# Mutations in a nanobody against putative 2'-deoxynucleoside 5'-phosphate N-hydrolase 1

A tryptophan projects from a helix of the target, putative 2'-deoxynucleoside 5'-phosphate N-hydrolase 1, offering an aromatic ring in a site rich in glutamines and acidic residues. The binder is a 125-residue nanobody. All structures and effects on binding are a prediction model's presumably reasonable guesses, not measurements.

Target sequence: MDMDMDMDIDIYFAGSIRGGRDDAALYRELIALLESHGTVLTEHVGTDGVEANEAAANLTDTDIYQQDLAWLRQADVVVAEVTTPSLGVGYELGRAVALEKPVCCLYRPDSPHELSAMIRGNDSIRVLEYDSPDTIRPELEAFLEREG

Starting binder: QVQLVESGGGLVQTGGSLRLSCAASGRKSGFIAMGWFRQAPGKEREFVSSINLVLGKTFYANSVKGRFTISRDNAKNTVYLQMNSLKAEDTAVYYCAAAKNPIGGGFESEKYLYWGQGTQVTVSS

In silico complex, binder last:
Amino acid sequence: MDMDMDMDIDIYFAGSIRGGRDDAALYRELIALLESHGTVLTEHVGTDGVEANEAAANLTDTDIYQQDLAWLRQADVVVAEVTTPSLGVGYELGRAVALEKPVCCLYRPDSPHELSAMIRGNDSIRVLEYDSPDTIRPELEAFLEREG
Amino acid sequence: QVQLVESGGGLVQTGGSLRLSCAASGRKSGFIAMGWFRQAPGKEREFVSSINLVLGKTFYANSVKGRFTISRDNAKNTVYLQMNSLKAEDTAVYYCAAAKNPIGGGFESEKYLYWGQGTQVTVSS
């Protein structure tokens, strides 16, 4: 039996769905990294529009909200890519902090977007700055080991 | 750690009915989806039915639509499969399975991380 499930944590990954093709590819890489450490409940965030649309095709807005909130409650940790601003991600982070989940936000400082003070100023959120998935890997893995 | 326990299998005549139950227990037993698969001797395990435990949405293999109904009792962490109008081809071991991140209709057994030991259903003519 393969032992690739040694780490049995549930991870909620959040990212802007409106970030375009470049963000989707980045999210897929981050999700793959996270999947080596646990189950990513929200793995669909890294898919291109076809699979995401199929997953949501029979869901109302209320269904999507309830499903995501159930995943957020189930998660042991929350990891969010916050470089591209998103109302949805901001809302999810607010709920995660209120649920007292460990939260790690990943931010690329070379972006034209400044990270909101509502995120950077929150002592309950770990902010990690990076330029690529390879450069964030050690710090992200340390977060997962410590919190997960 | 997580356990899925099936019950309710048995012997029934063609046209009869059975109701299977699957109870989930253990630490971290908060599944988002549960489903039923079946395996007849010499055949591959096949999808029967699944339910999203948060939304209540249900899915069925074409071979059982209209005859089988999946339902849930979230308070008991239990799902049920009501099997009506049973046919000889429904004879199989029925397995309960559970998943944390269901995508699509849940047809692929590889998406289910936890499995019960199975309960035999035999339909005789």
């Amino acid at each position: 039996m393969d032992m690739d499930m040694d780490m049995d944590i549930d991870i909620y990954f959040a990212g802007s769905i409106r970030g375009g093709r470049d963000d989707a590819a980045l999210y897929r890489e981050l999700i793959a990294l996270l999947e080596s450490h646990g189950t990513v409940l929200t793995e669909h965030v890294g898919t291109d529009g076809v699979e995401a649309n199929e997953a949501a095709a029979n869901l109302t807005d209320t269904d999507i909200y309830q499903q995501d909130l159930a995943w957020l409650r189930q998660a042991d940790v929350v990891v969010a890519e916050v470089t591209t601003p998103s109302l949805g991600v901001g809302y999810e982070l607010g709920r995660a902090v209120a649920l007292e989940k460990p939260v790690c936000c990943l931010y690329r400082p070379d972006s034209p977007h400044e990270l909101s003070a509502m995120i950077r100023g929150n002592d309950s959120i770990r902010v990690l700055e990076y330029d690529s998935p390879d450069t964030i890997r050690p710090e992200l893995e340390a977060f997962l080991e410590r919190e997960g | 750690q997580v356990q899925l326990v099936e019950s309710g299998g048995g012997l029934v005549q063609t046209g009869g009915s059975l109701r299977l139950s699957c109870a989930a227990s253990g630490r971290k037993s908060g599944f988002i989806a549960m489903g039923w698969f079946r395996q007849a001797p010499g055949k591959e395990r096949e999808f029967v039915s699944s339910i999203n435990l948060v939304l209540g949405k249900t899915f069925y293999a074409n071979s059982v639509k209209g005859r089988f109904t999946i339902s849930r009792d979230n308070a008991k962490n239990t799902v049920y499969l009501q099997m009506n109008s049973l046919k000889a081809e429904d004879t199989a071991v029925y397995y309960c399975a559970a998943a944390k991140n269901p995508i699509g209709g849940g047809f692929e057994s590889e998406k289910y991380l936890y499995w019960g030991q199975g309960t035999q259903v035999t339909v005789s003519s």

Numbering runs sequentially along each chain, without an antibody scheme. All mutations are in the binder, and each mutant is built on the best design so far.

## p.Gly30Ser, p.Ile32Val, p.Lys57Arg and p.Asn101Leu

In CDR1, the Gly30 backbone hydrogen-bonds to target Gln74, and Ile32 rests on target Trp71. CDR2's Lys57 forms a salt bridge with target Asp63, while CDR3's Asn101 bonds to the backbone of target Val40.

As for these mutations, the binder is predicted to end up binding far worse, and they are dropped. No reliable pose emerges. Leucine cannot make the asparagine's side-chain hydrogen bonds, which may contribute.

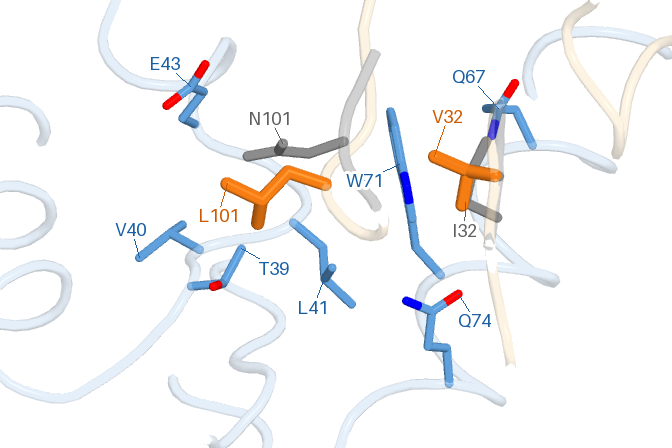
p.Asn101Leu and p.Ile32Val laid onto the earlier pose, with old side chains gray, new ones orange, and target residues including Val40 and Trp71 blue. Each close-up shows one of several predicted models, with close polar atoms joined by dashes; a bond that most other predictions lack is treated as absent in the text.

## p.Pro102Ile

Pro102 in CDR3 only grazes target Trp71.

By prediction, this mutant should bind more tightly than the starting design, and it becomes the best design so far. Ile102 itself just brushes target Gln67 and Trp71, but binder Leu55 now meets target Gln67 and binder Lys100 meets target Leu41. Removing proline's backbone constraint may let the loop settle better.

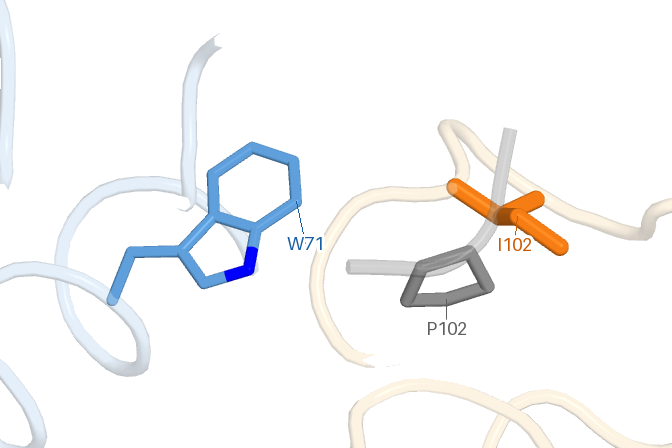
p.Pro102Ile beside target Trp71.

## p.Leu55Asn

Leu55 in CDR2 lies against target Asp63 and Gln67.

The mutant binds worse in the model, so leucine stays. Asn55 keeps only the contact with target Asp63. A polar amide probably pays for shedding water here without gaining a hydrogen bond.

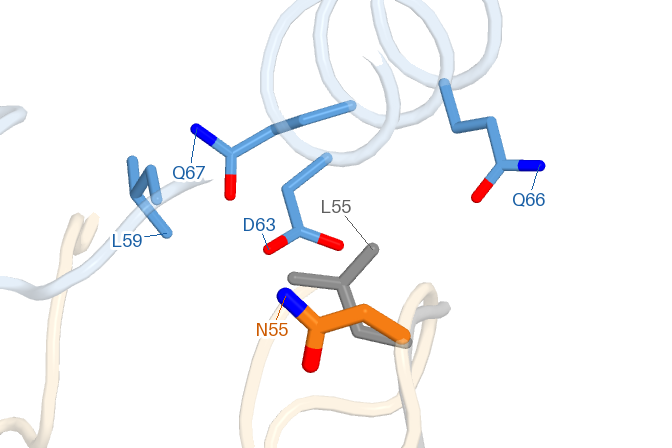
p.Leu55Asn near target Asp63, Gln66 and Gln67.

## p.Gly30Asn, p.Ile32Thr and p.Ala33Val

In CDR1, Gly30 bonds through its backbone to target Gln74, Ile32 touches target Trp71, and Ala33 has no lasting contact.

I'd call this set a predicted winner for binding, and it carries forward. Asn30 preserves the backbone bond, Thr32 adds a hydrogen bond to target Trp71, and Val33 stays off the interface. Binder Arg27 gains a salt bridge to target Asp8. The new polar contacts may help, but no mutation can be credited alone.

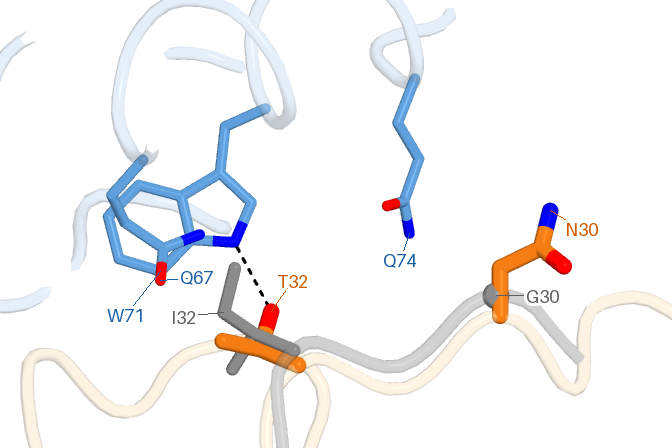
p.Ile32Thr and p.Gly30Asn with target Gln67, Trp71 and Gln74.

## p.Thr32Arg, p.Leu55Val and p.Asn101Thr

Binder Thr32 bonds to target Trp71, Leu55 touches target Asp63, and Asn101 bonds to target Glu43 and the Val40 backbone.

Modelling this mutant suggests much poorer binding, so it is discarded. Val55 still reaches target Asp63, but Arg32 loses the bond to target Trp71 and Thr101 the bond to target Val40. Threonine may be too short to reach that backbone, and arginine may crowd the ring.

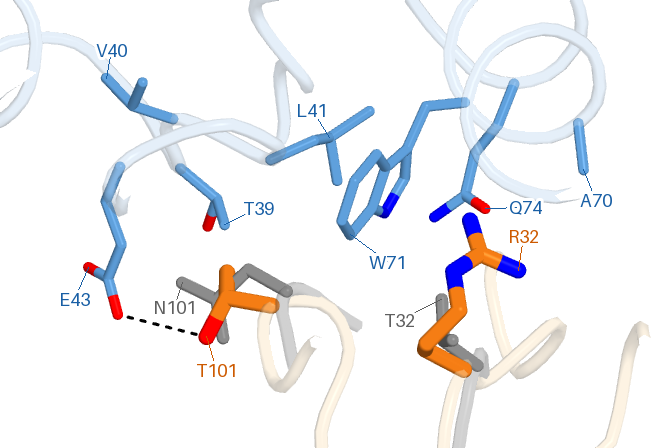
p.Asn101Thr and p.Thr32Arg near target Val40, Glu43 and Trp71.

## p.Lys28Gly and p.Ile103Leu

CDR1's Lys28 engages the target's acidic Asp8, Asp10 and Asp76. CDR3's Ile103 sits against target His44 and Leu59.

This pair is flagged as probably indistinguishable in predicted binding from the best design so far, and is not kept. Gly28 gives up the acidic patch, while Leu103 adds contacts with target Gln67 and Trp71. A loss and a gain may cancel, or both may matter little.

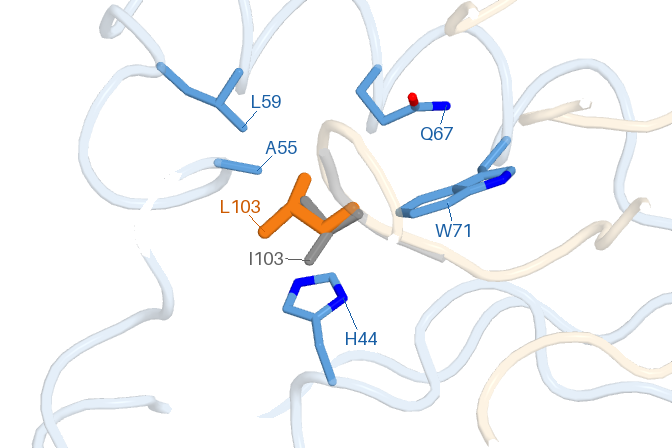
p.Ile103Leu among target His44, Leu59, Gln67 and Trp71.

## p.Lys28Thr, p.Val54His, p.Asn101Thr and p.Ile102Val

Binder Lys28 meets the acidic patch, and CDR2's Val54 touches target Gln67 and Ala70. In CDR3, Asn101 bonds to target Val40 and Glu43, and Ile102 skims target Gln67 and Trp71.

With these mutations, the binder ends up with far worse computed binding, and none is retained. His54 gains hydrogen bonds to target Gln67 and Gln74, and Val102 remains peripheral. However, Thr28 leaves the acidic patch and Thr101 again misses target Val40, losses that may outweigh the new bonds.

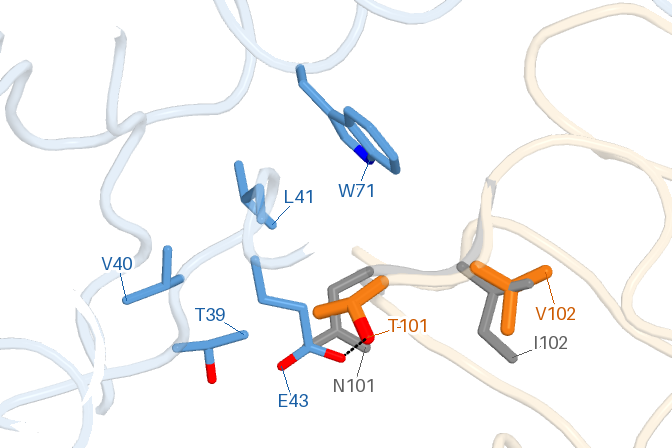
p.Asn101Thr and p.Ile102Val near target Val40, Glu43 and Trp71.

## p.Lys28His, p.Val54Asn, p.Leu55Ile and p.Asn101Tyr

Binder Lys28 pairs with target aspartates, Val54 and Leu55 line the target helix from Asp63 to Ala70, and Asn101 holds the backbone of target Val40.

This mutant is expected to bind far less tightly than the best design so far, which stands. His28 loses the salt bridges, while Asn54 and Ile55 stay on the helix. Tyr101 bonds to the backbone of target Thr42 instead, and binder Asn30 and Lys100 lose their backbone bonds. The large tyrosine may be displacing the loops.

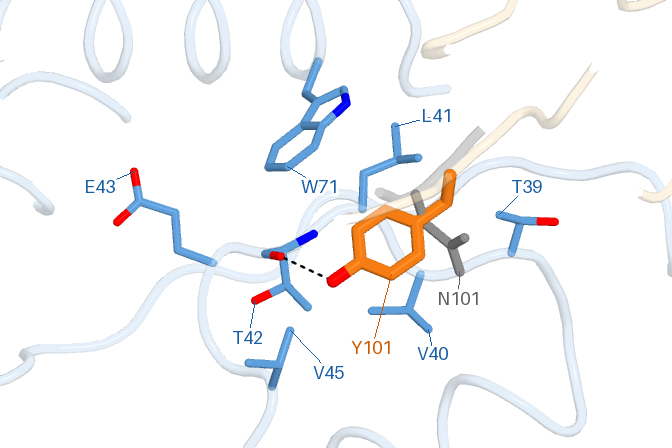
p.Asn101Tyr with target Val40, Leu41, Thr42 and Trp71.

## p.Asn30Asp, p.Ile103Thr and p.Gly104Pro

Binder Asn30 bonds to target Gln74. In CDR3, Ile103 contacts target His44 and Leu59, and Gly104 lightly meets target Ala55 and Leu59.

The mutant is predicted to bind about as well and is not adopted. Asp30 keeps the backbone bond, Thr103 shifts to hydrogen-bond with target Gln67, and Pro104 settles on target Ala55, Ala56 and Leu59. These gains may simply replace what the isoleucine provides.

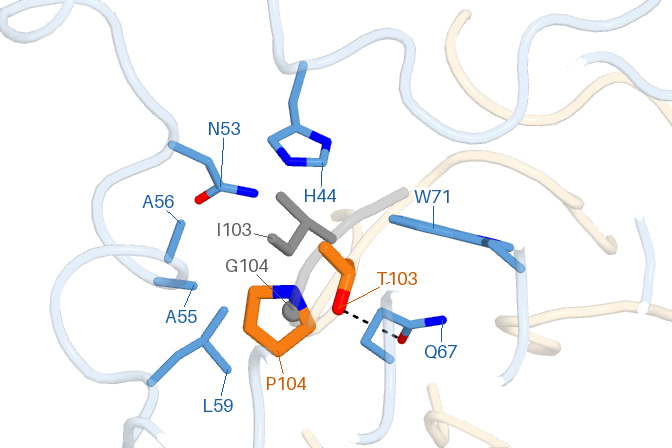
p.Ile103Thr and p.Gly104Pro near target Ala55, Leu59 and Gln67.

## p.Asn30Tyr, p.Lys100Phe and p.Ile102Tyr

Binder Asn30 bonds to target Gln74, and Ile102 makes only glancing contacts. CDR3's Lys100 has a salt bridge to target Asp10 and a backbone bond to target Trp71.

I'd call this combination a heavy loser for predicted binding, and it is dropped. The model cannot place it with confidence. Lost charge pairing or added aromatic bulk could be responsible.

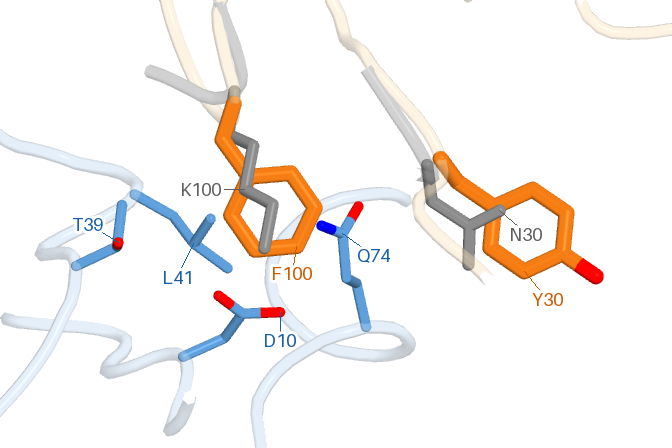
p.Lys100Phe and p.Asn30Tyr laid onto the earlier pose, near target Asp10, Thr39 and Gln74.

## p.Asn52Ser

Asn52 in CDR2 hydrogen-bonds to target Gln67.

The calculation suggests poorer binding, so asparagine remains. Ser52 hardly reaches that glutamine, and binder Arg27 loses its salt bridge to target Asp8. Serine is probably too short to preserve the hydrogen bond.

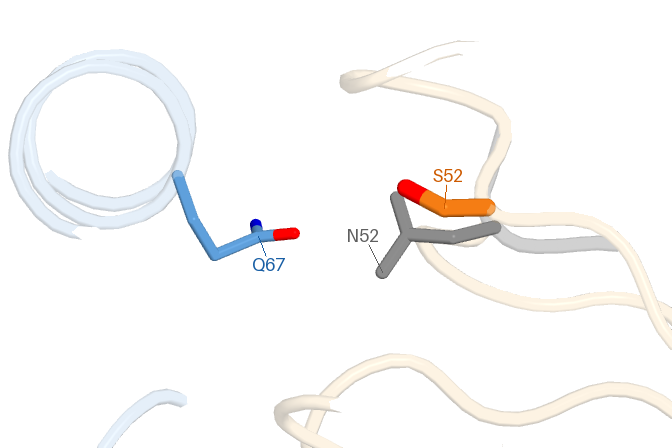
p.Asn52Ser beside target Gln67.

## p.Asn30Asp, p.Thr32Ile and p.Ile102Pro

Binder Asn30 and Thr32 bond to target Gln74 and Trp71 respectively, while binder Ile102 brushes target Gln67 and Trp71.

The prediction flags this mutant as probably much looser than the best design so far, and it is set aside. There is no dependable pose to explain why. Returning binder positions 32 and 102 to their starting residues plausibly undoes earlier gains.

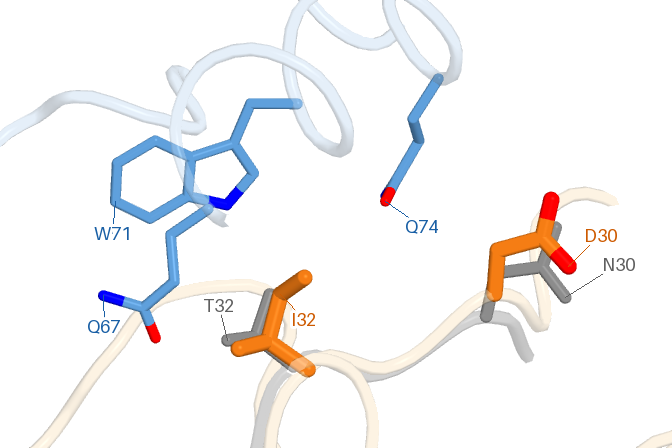
p.Thr32Ile and p.Asn30Asp with target Gln67, Trp71 and Gln74.

## p.Ala99Val, p.Ile103Leu, p.Gly105Val and p.Gly106Thr

Of these CDR3 residues, only Ile103 steadily touches the target, at His44 and Leu59.

As for this set, the binder ends up binding better in the model, and all four mutations carry forward. Leu103 extends to target Gln67 and Trp71, and Val105 meets target Ala55, while Val99 and Thr106 make no lasting contact. Broader nonpolar contact and a stiffer loop with fewer glycines may both help.

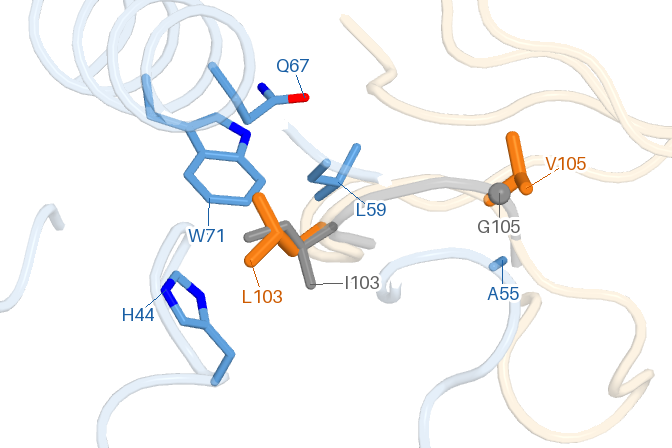
p.Ile103Leu and p.Gly105Val among target His44, Ala55, Leu59 and Trp71.

## p.Tyr114His

Tyr114, at the end of CDR3, has no persistent target contact.

This mutant should, by prediction, bind as well as the best design so far, and tyrosine stays. His114 also remains out of steady contact, which probably explains the indifference.

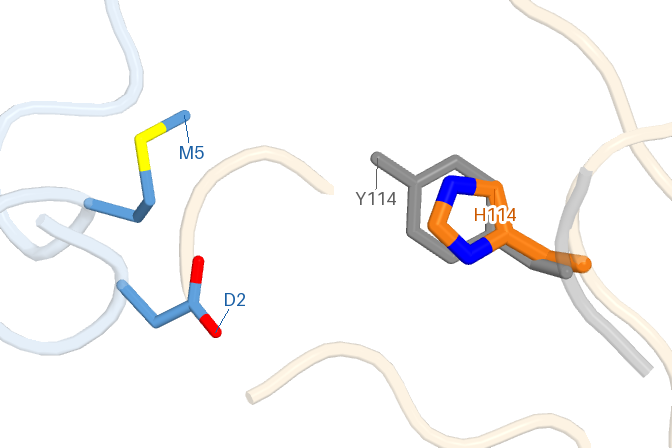
p.Tyr114His with target Asp2 and Met5.

## p.Thr32Ala and p.Leu113Ser

Binder Thr32 touches and hydrogen-bonds to target Trp71, whereas CDR3's Leu113 is off the interface.

The mutant is computed to bind better, and both mutations are kept. Ala32 still touches the ring, so the threonine's hydrogen bond appears dispensable. Ser113 makes no steady contact. Binder Lys57, Phe59 and Ile102 gain contacts with target Ala57, Ala56 and Asn53 respectively. A smaller residue at position 32 may let the binder reseat, although Ser113 could act indirectly.

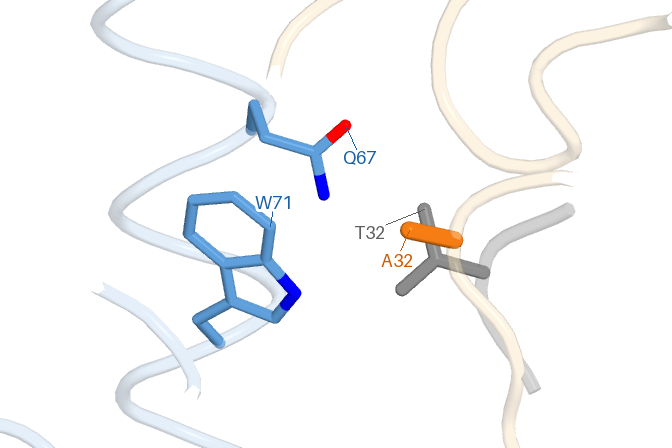
p.Thr32Ala beside target Gln67 and Trp71.

## p.Val54Gln, p.Gly104Tyr, p.Val105Ser and p.Thr106Gln

Binder Val54 touches target Gln67 and Ala70. Val105 now lies on target Ala56 and Ala57 and bonds backbone to backbone with target Asn53, which binder Gly104 and Thr106 only graze.

I'd call this set a loser for predicted binding by a wide margin, and it is discarded. Gln54 keeps the valine's contacts and Tyr104 meets target Ala56, but Ser105 loses the alanines and the backbone bond. Replacing a flexible glycine and a nonpolar valine may loosen this stretch of CDR3.

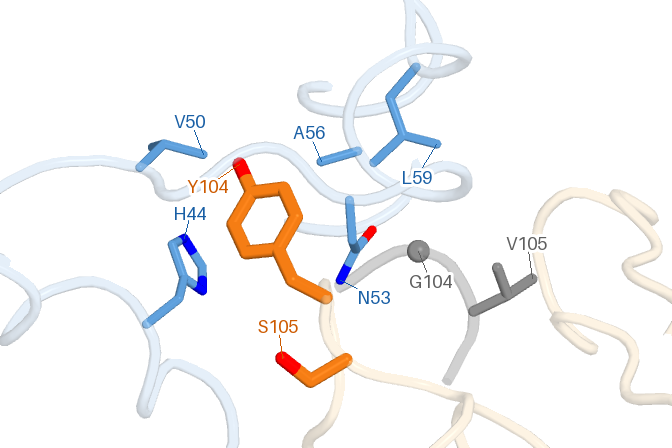
p.Gly104Tyr and p.Val105Ser near target Asn53, Ala56 and Leu59, with the old binder laid onto the new pose.

## The resulting design

The best design overall carries p.Gly30Asn, p.Ile32Ala, p.Ala33Val, p.Ala99Val, p.Pro102Ile, p.Ile103Leu, p.Gly105Val, p.Gly106Thr and p.Leu113Ser. It is predicted to bind far better than the start, with a confidently modelled interface.

Final binder: QVQLVESGGGLVQTGGSLRLSCAASGRKSNFAVMGWFRQAPGKEREFVSSINLVLGKTFYANSVKGRFTISRDNAKNTVYLQMNSLKAEDTAVYYCAAVKNILGVTFESEKYSYWGQGTQVTVSS

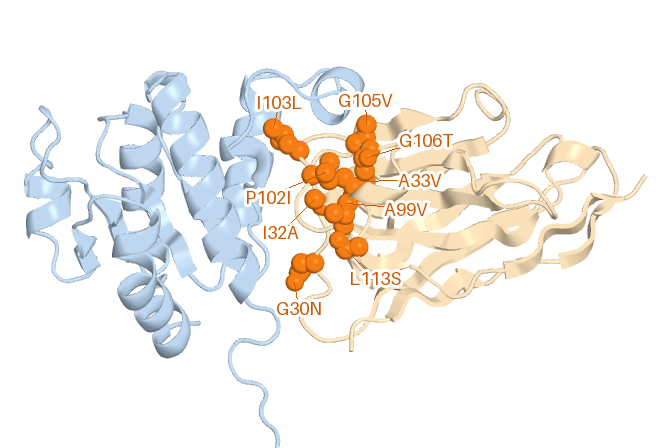
The final complex, with the target pale blue, the binder pale orange, and side chains that differ from the start as orange spheres.

## What this target wants

Along the target's Trp71 helix, the predictions favor a small residue such as alanine at binder position 32, Asn52 bonding to target Gln67, and nonpolar Val54 and Leu55. The favored design pairs binder Lys28, Lys57, Lys100 and Lys111 with target Asp76, Asp63, Asp10 and Glu51 respectively, though Lys28 may be expendable.

In CDR3, they favor Asn101 reaching the backbone of target Val40, isoleucine over proline at 102, and nonpolar Leu103 and Val105 against target His44, Leu59 and the nearby alanines.

The clearest changes to avoid are p.Asn52Ser and p.Leu55Asn, each predicted to weaken binding alone. Every mutant replacing binder Asn101 or Val54 also fares far worse, always alongside other mutations, so the predictions favor leaving both in place.